Scientist: The target is a Uma2 family endonuclease from Imperialibacter: MAATLLKFPERIRFSDDELLEICLANKELRIERDVKGNLIIDSLAGCRTSRFGLKILAQLGNWAEKNSSLGIAFSNGGFILPDGSMKAAPATWVSLEKWSQISGEQKNKFAPITPEFVVEFKSPSDSIPAMKKKMEEWIANGVQLGWLIDPELKKAFIYKPSQPVKEVDSFDFFLDGENVLPGFRLDLSKLI

The starting design is a 63-residue minibinder: DDDEEFAQSLQTAAIIARLARNAPGRIKEVFREAFRELIDEYRDDEGRFDELRAMYRRMLARS

In silico complex, binder last:
């Protein structure tokens, strides 16, 4: 099912705490906030999409544990971005440098930071243009490395600041974490 | 087409009603306003307008 955009009059915005309260009261929904303060509402992922998420997180999680001095990986954590939006992605990673800058209380809420790394993947209900726009928004808000993975087309798209998007046309390859995730390589063949 | 758009509006209305049910004070009032704005989009389509209004009244009765 396509996500639902819930619009509000321009003068009406939920605070970050109100947004968290809404999300906690509706755990069966995936809720994001766009730059205009509107809510983007989706259902939980289907089993196939959920399985892809687990396979990505298993690889990222294993690397992150071995490199725990560098940063922390998250599944579907909510981040308050500089443009005022709130986004979550199936897999993200935040450096300890950034994570240490926020209070312990903020760590229990939506974190007011941009992850250095994000992975998005397309479910059957998602449009490729909408997902590419979301990736551009992640990069514009300060993400340093982003992957958009399309399991149906067996393609991946690599986003970096100030660079053209690189396409990978086969799952016979690894995606490289480069300088952002040193030594991390995601084995795309294991996602099939 | 108009039928797909209305089906999407009904889904949106159902989501708003769920969110409003679980929300306190100000948050509930904001969701109720959003529902009323959705109804108003159909002000020139009496049948669909009345259907959404019936959903709204049901939402208020559950509150």
């Amino acid at each position: 099912m396509a996500a639902t955009l819930l619009k509000f009059p321009e003068r009406i915005r939920f605070s970050d705490d109100e947004l968290l309260e809404i999300c906690l009261a509706n755990k069966e929904l995936r809720i994001e906030r766009d730059v205009k303060g509107n809510l983007i509402i989706d259902s939980l992922a289907g089993c196939r999409t959920s399985r892809f998420g687990l396979k990505i997180l298993a690889q990222l999680g294993n690397w992150a544990e071995k490199n725990s001095s560098l940063g922390i990986a998250f599944s579907n954590g909510g981040f308050i971005l500089p443009d005022g939006s709130m986004k979550a992605a199936p897999a993200t990673w935040v450096s300890l440098e950034k994570w240490s800058q926020i209070s312990g209380e903020q760590k229990n809420k939506f974190a007011p930071i941009t992850p250095e790394f994000v992975v998005e993947f397309k479910s059957p209900s998602d449009s490729i243009p909408a997902m590419k726009k979301k990736m551009e928004e992640w990069i514009a808000n300060g993400v340093q490395l982003g992957w958009l993975i399309d399991p149906e087309l067996k393609k991946a798209f690599i986003y970096k600041p100030s660079q053209p998007v690189k396409e990978v046309d086969s799952f016979d390859f690894f995606l490289d974490g480069e300088n952002v995730l040193p030594g991390f390589r995601l084995d795309l063949s294991k996602l099939i | 087409d108009d039928d797909e758009e209305f089906a999407q509006s009904l889904q949106t209305a159902a989501i708003i009603a769920r969110l409003a049910r679980n929300a306190p004070g100000r948050i509930k009032e904001v969701f109720r306003e959003a529902f009323r704005e959705l109804i108003d989009e159909y002000r020139d389509d009496e049948g669909r307008f009345d259907e959404l209004r019936a959903m709204y009244r049901r939402m208020l009765a559950r509150s």

Where does it sit?

Colleague: Its first two helices cover a hydrophobic patch on the target, including Leu6, Phe8, Phe14, Ile22 and Ile41, bordered by Glu18 and Glu28. All structures and binding outcomes here are computed, not measured.

Scientist: The binder's Ile15, in helix 1, packs against the target's Thr4 and Ile41. How does I15D compare with the starting design?

Colleague: Predicted binding is far worse, with no reliable pose. Burying a charge against that surface is probably costly.

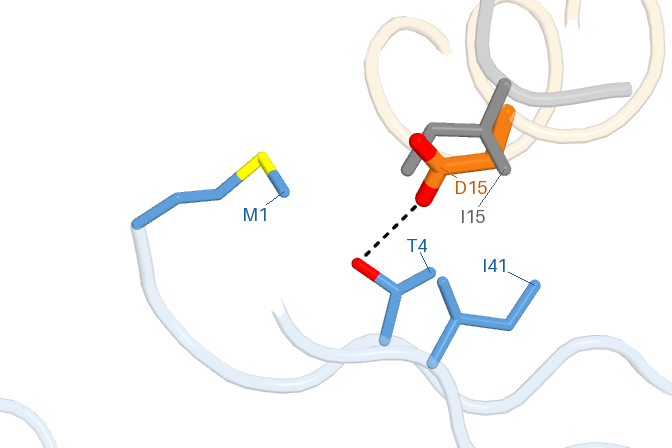
I15D near the target's Thr4 and Ile41, with the old side chain gray, the new orange and target residues blue. Dashes in these pictures mark polar contacts in a single prediction; a bond that most other predictions lack is treated as absent in the text.

Scientist: Arg18, in the same helix, touches the target's Leu29 and forms a salt bridge with Glu28. Does R18Y alter the hold?

Colleague: Not really, in the prediction. Tyrosine touches both and hydrogen-bonds to Glu28, apparently an adequate substitute.

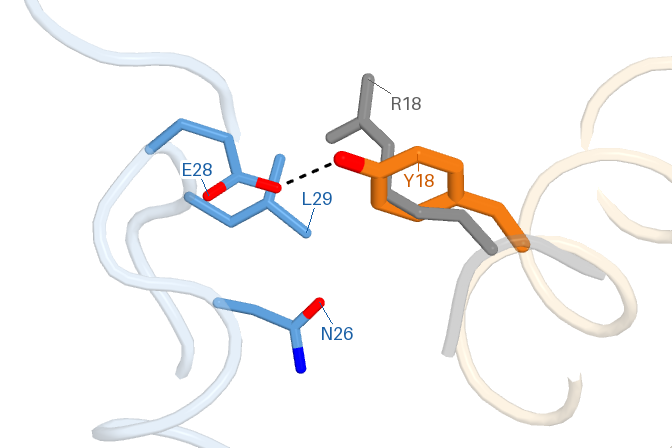
R18Y with the target's Glu28 and Leu29.

Scientist: In helix 2, Phe31 contacts the target's Leu6, Phe8, Phe14, Ile22 and Leu39, while Glu33 pairs with its Arg11. Does F31Y/E33K weaken or strengthen binding?

Colleague: It sharply weakens predicted binding, leaving no dependable pose. A buried hydroxyl or lysine facing arginine could be responsible; this mutant can't separate them.

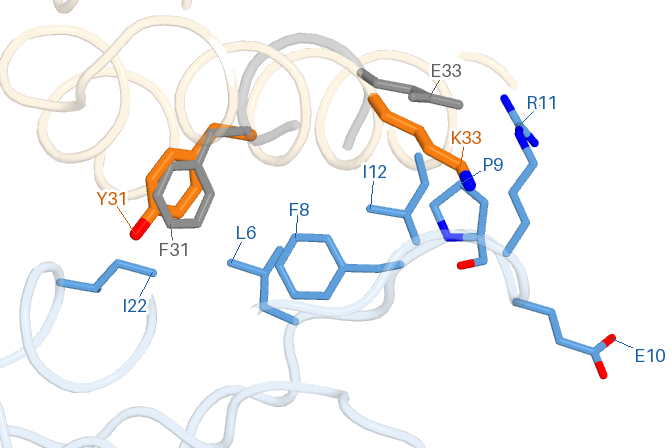
F31Y/E33K laid onto the earlier pose, near the target's Phe8, Arg11 and Ile22.

Scientist: Arg26, in helix 2, makes a salt bridge to the target's Glu18 and a hydrogen bond to its Arg13 backbone. Is R26K less effective?

Colleague: Yes, by prediction. Lysine keeps the salt bridge but loses the backbone bond, suggesting charge alone isn't enough.

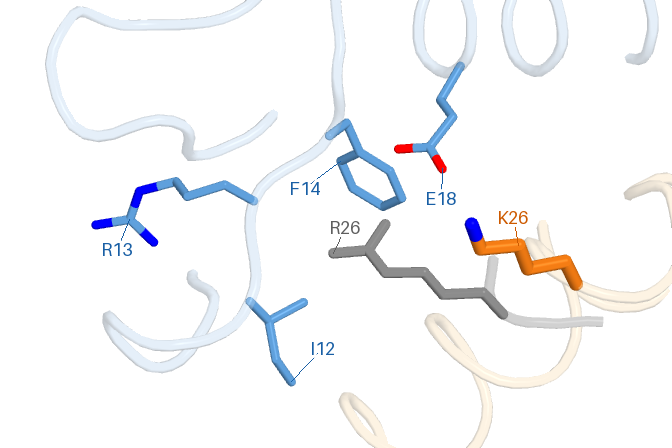
R26K with the target's Arg13 and Glu18.

Scientist: Leu19, in helix 1, touches the target's Asn26; Val30, in helix 2, touches its Phe8, Ile12 and Phe14. Does L19N/V30Y bind better?

Colleague: No, it's modelled as far worse, without a convincing pose. Tyrosine may crowd the patch, or asparagine may sacrifice packing.

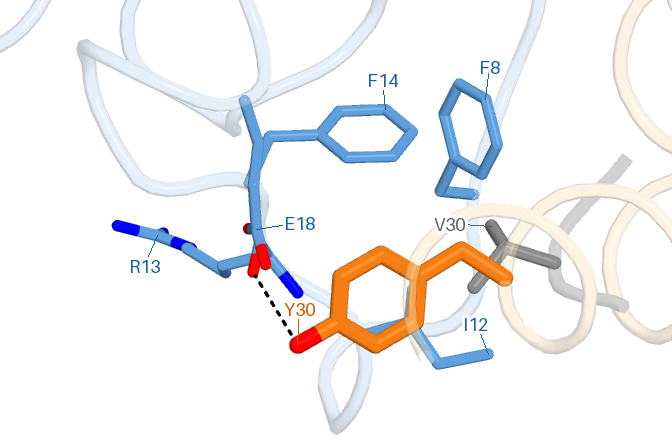
V30Y among the target's Phe8, Ile12 and Phe14.

Scientist: The binder's Gln11, in helix 1, only grazes the target's Met1 and Thr4. How would you classify Q11L?

Colleague: Neutral for predicted affinity. Leucine rests against Met1, but that terminal contact seems to add little.

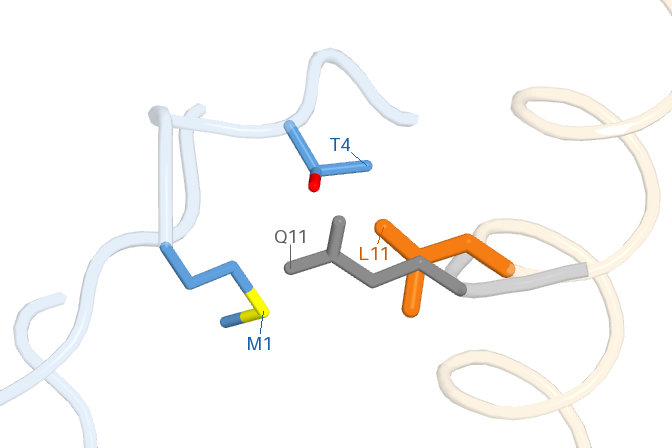
Q11L beside the target's Met1 and Thr4.

Scientist: Back to Arg26, which links the target's Arg13 and Glu18. How does R26Y compare?

Colleague: It's predicted to bind worse. Tyrosine only brushes Glu18, and losing both polar links likely outweighs a new contact between the binder's Gln11 and the target's Met1.

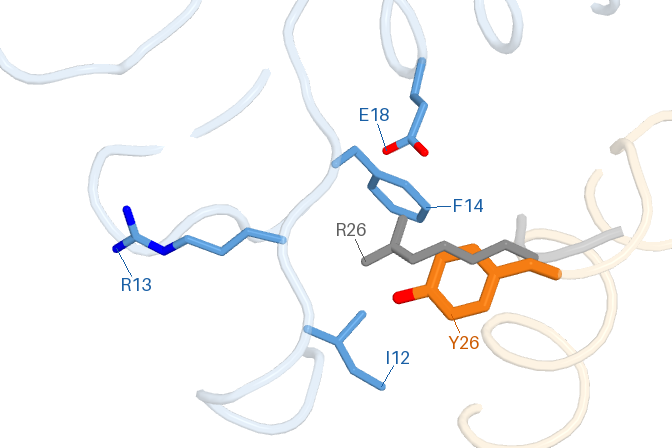
R26Y with the target's Arg13 and Glu18.

Scientist: F31L/F49Y changes Phe31, in the hydrophobic patch, and Phe49, in helix 3 with no lasting target contact. Does the hold differ?

Colleague: The computed hold is about the same. Leu31 touches just the target's Phe8 and Phe14, and Tyr49 makes no stable contact. The ring at 31 seems dispensable.

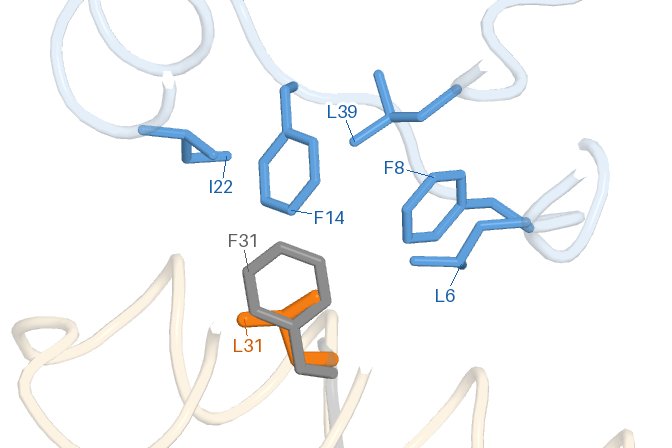
F31L among the target's Leu6, Phe8, Phe14, Ile22 and Leu39.

Scientist: Does F31L alone, replacing that widely packed ring, weaken or strengthen binding?

Colleague: It strengthens predicted binding and becomes the current lead. Leucine's only steady partner here is the target's Phe14, so the contacts don't explain the gain. F49Y apparently offset it before.

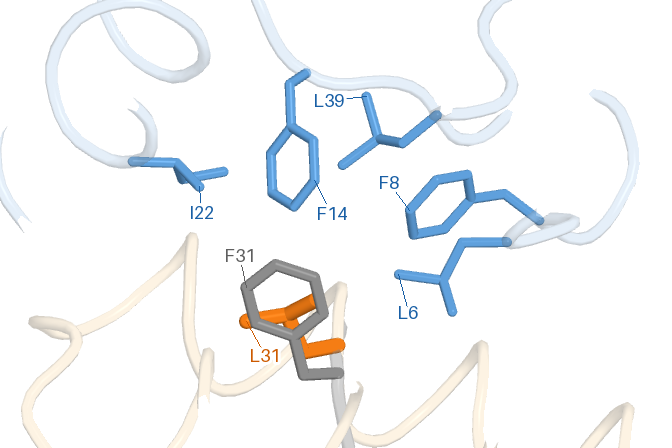
F31L with the target's Phe8, Phe14 and Ile22.

Scientist: In this lead, Arg26 still engages the target's Glu18 and Arg13 backbone. Does R26A make it less effective?

Colleague: Yes, far less in the prediction, with no trustworthy pose. Alanine can supply neither link, nor the packing against Glu18. All three replacements suggest arginine is an anchor.

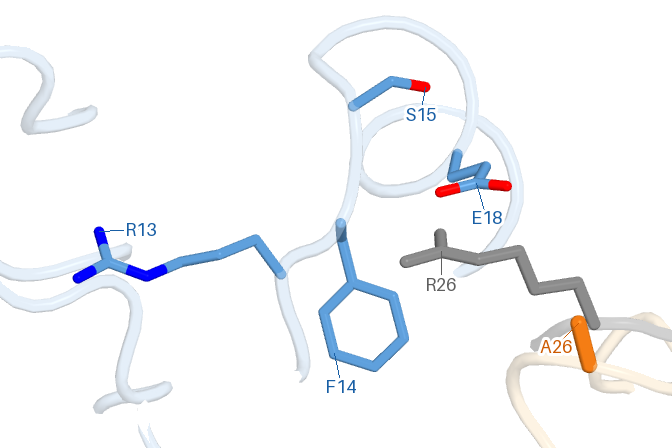
R26A near the target's Arg13 and Glu18.

Scientist: The binder's Arg18 still pairs with the target's Glu28. Is binding better with R18Q?

Colleague: No, it's expected to be about the same. Glutamine hydrogen-bonds to Glu28, so, as with tyrosine, a neutral donor seems sufficient.

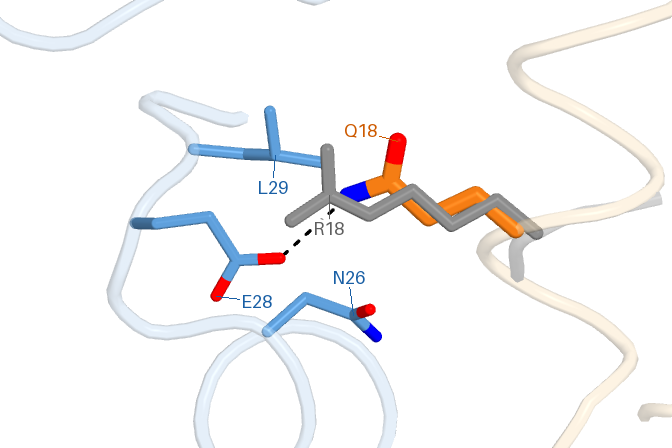
R18Q with the target's Glu28 and Leu29.

Scientist: Val30 sits against the target's Phe8, Ile12 and Phe14. How would you classify V30A?

Colleague: Affinity-reducing, as modelled. Alanine reaches only Ile12 and Phe14. The binder's Leu31 switches from Phe14 to Phe8, and its Glu33 pairs with the target's Arg11. Alanine probably leaves the space underfilled.

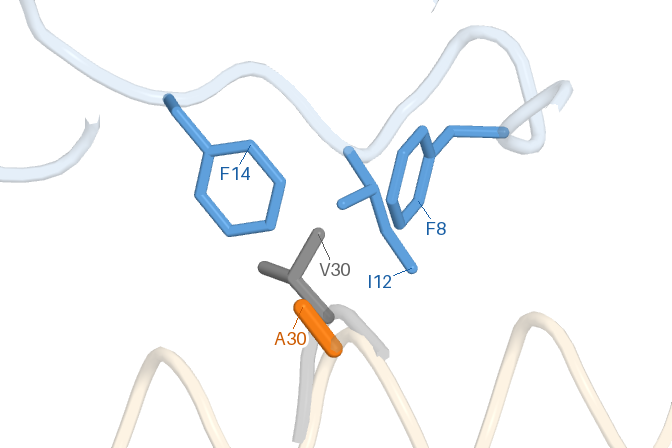
V30A with the target's Phe8, Ile12 and Phe14.

Scientist: Pro24, in the loop between helices 1 and 2, touches the target's Glu21. How does P24G compare with the current lead?

Colleague: It's predicted to bind better, and becomes the lead, keeping F31L. Glycine makes no lasting contact; perhaps a more flexible turn lets the helices settle.

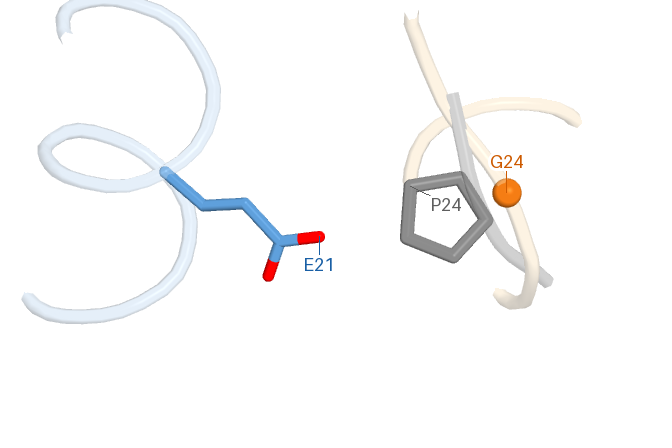
P24G near the target's Glu21.

Scientist: Ile16, in helix 1, contacts the target's Leu6, and Ala34, in helix 2, its Phe8. Does I16F/A34G hold on differently?

Colleague: Yes, the predicted hold improves, and both changes join the lead. Phe16 spans Leu6 and Phe8, while Gly34 skims the target's Lys7, Phe8 and Pro9. The binder's Ile15 also gains the target's Leu6, and its Leu19 gains Ile22. Glycine may make room for the ring, but neither change is tested alone.

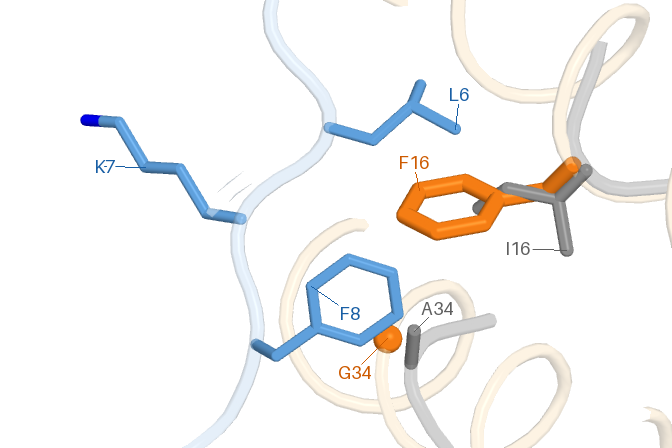
I16F/A34G with the target's Leu6, Lys7 and Phe8.

Scientist: Ile15 now touches the target's Thr4, Leu6 and Ile41. Does I15V weaken or strengthen binding?

Colleague: Neither; predicted binding is steady, and isoleucine stays. Valine keeps all three contacts. Given the aspartate result, hydrophobic character seems more important than exact size.

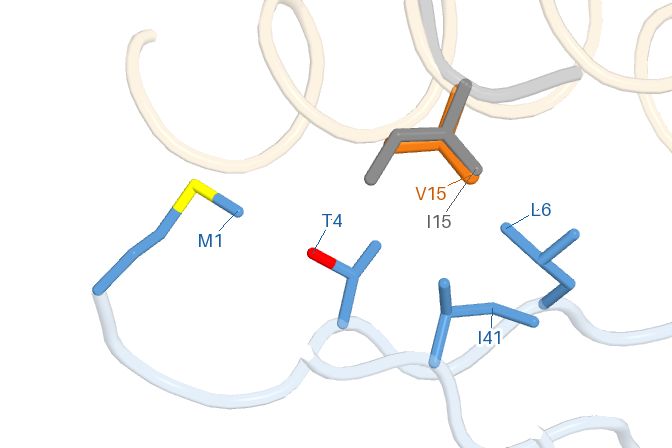
I15V with the target's Thr4, Leu6 and Ile41.

Scientist: In helix 2, Val30 meets the target's Phe8, Ile12 and Phe14, and Glu37 its Pro9. Is V30Q/E37T less effective?

Colleague: No, about equally effective by prediction, so the lead stands. Gln30 keeps Ile12 and Phe14, perhaps filling space that alanine couldn't, while Thr37 hardly reaches Pro9. The binder's Arg26 loses its backbone bond and Glu18 packing, and Glu33 leaves Pro9 for the target's Arg11. That salt bridge and new packing of the binder's Thr12 on the target's Leu6 may compensate.

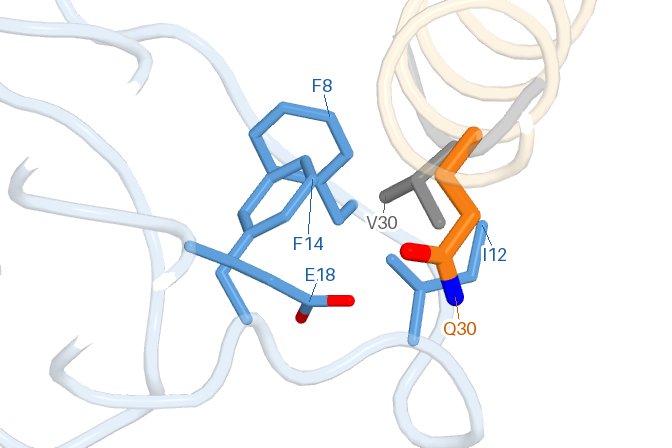
V30Q with the target's Phe8, Ile12 and Phe14.

Scientist: Which design is best overall?

Colleague: The one carrying I16F/P24G/F31L/A34G, predicted to bind far better than the start, with a confidently modelled interface: DDDEEFAQSLQTAAIFARLARNAGGRIKEVLREGFRELIDEYRDDEGRFDELRAMYRRMLARS

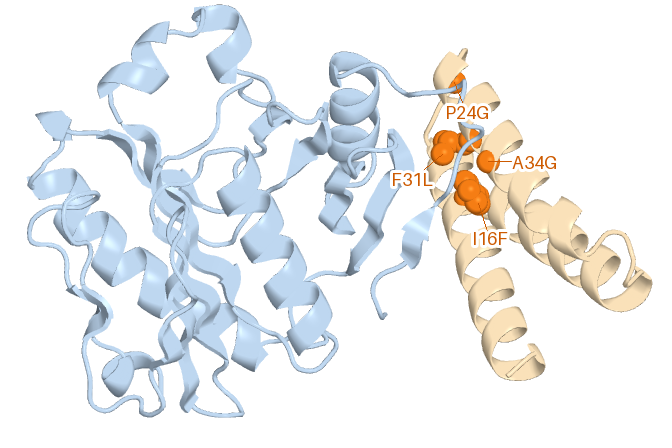
The final complex, with the target pale blue, the binder pale orange and changed side chains as orange spheres.

Scientist: So what does this target want from a binder?

Colleague: The predictions favor a hydrophobic face with a polar anchor. That means isoleucine or valine at binder position 15, against the target's Thr4, Leu6 and Ile41, and a medium-sized side chain at 30 with leucine at 31, over its Phe8 and Phe14. Ile27 packs on the target's Phe14 and Ile22, though it is never varied. They favor Phe16 together with Gly34, and glycine in the turn at 24.

The anchor is Arg26, facing the target's Glu18 and Arg13 backbone, whereas binder position 18 accepts various hydrogen-bond donors to the target's Glu28. The predictions argue against aspartate at 15, alanine at 30, replacing Arg26, and the pairs F31Y/E33K and L19N/V30Y.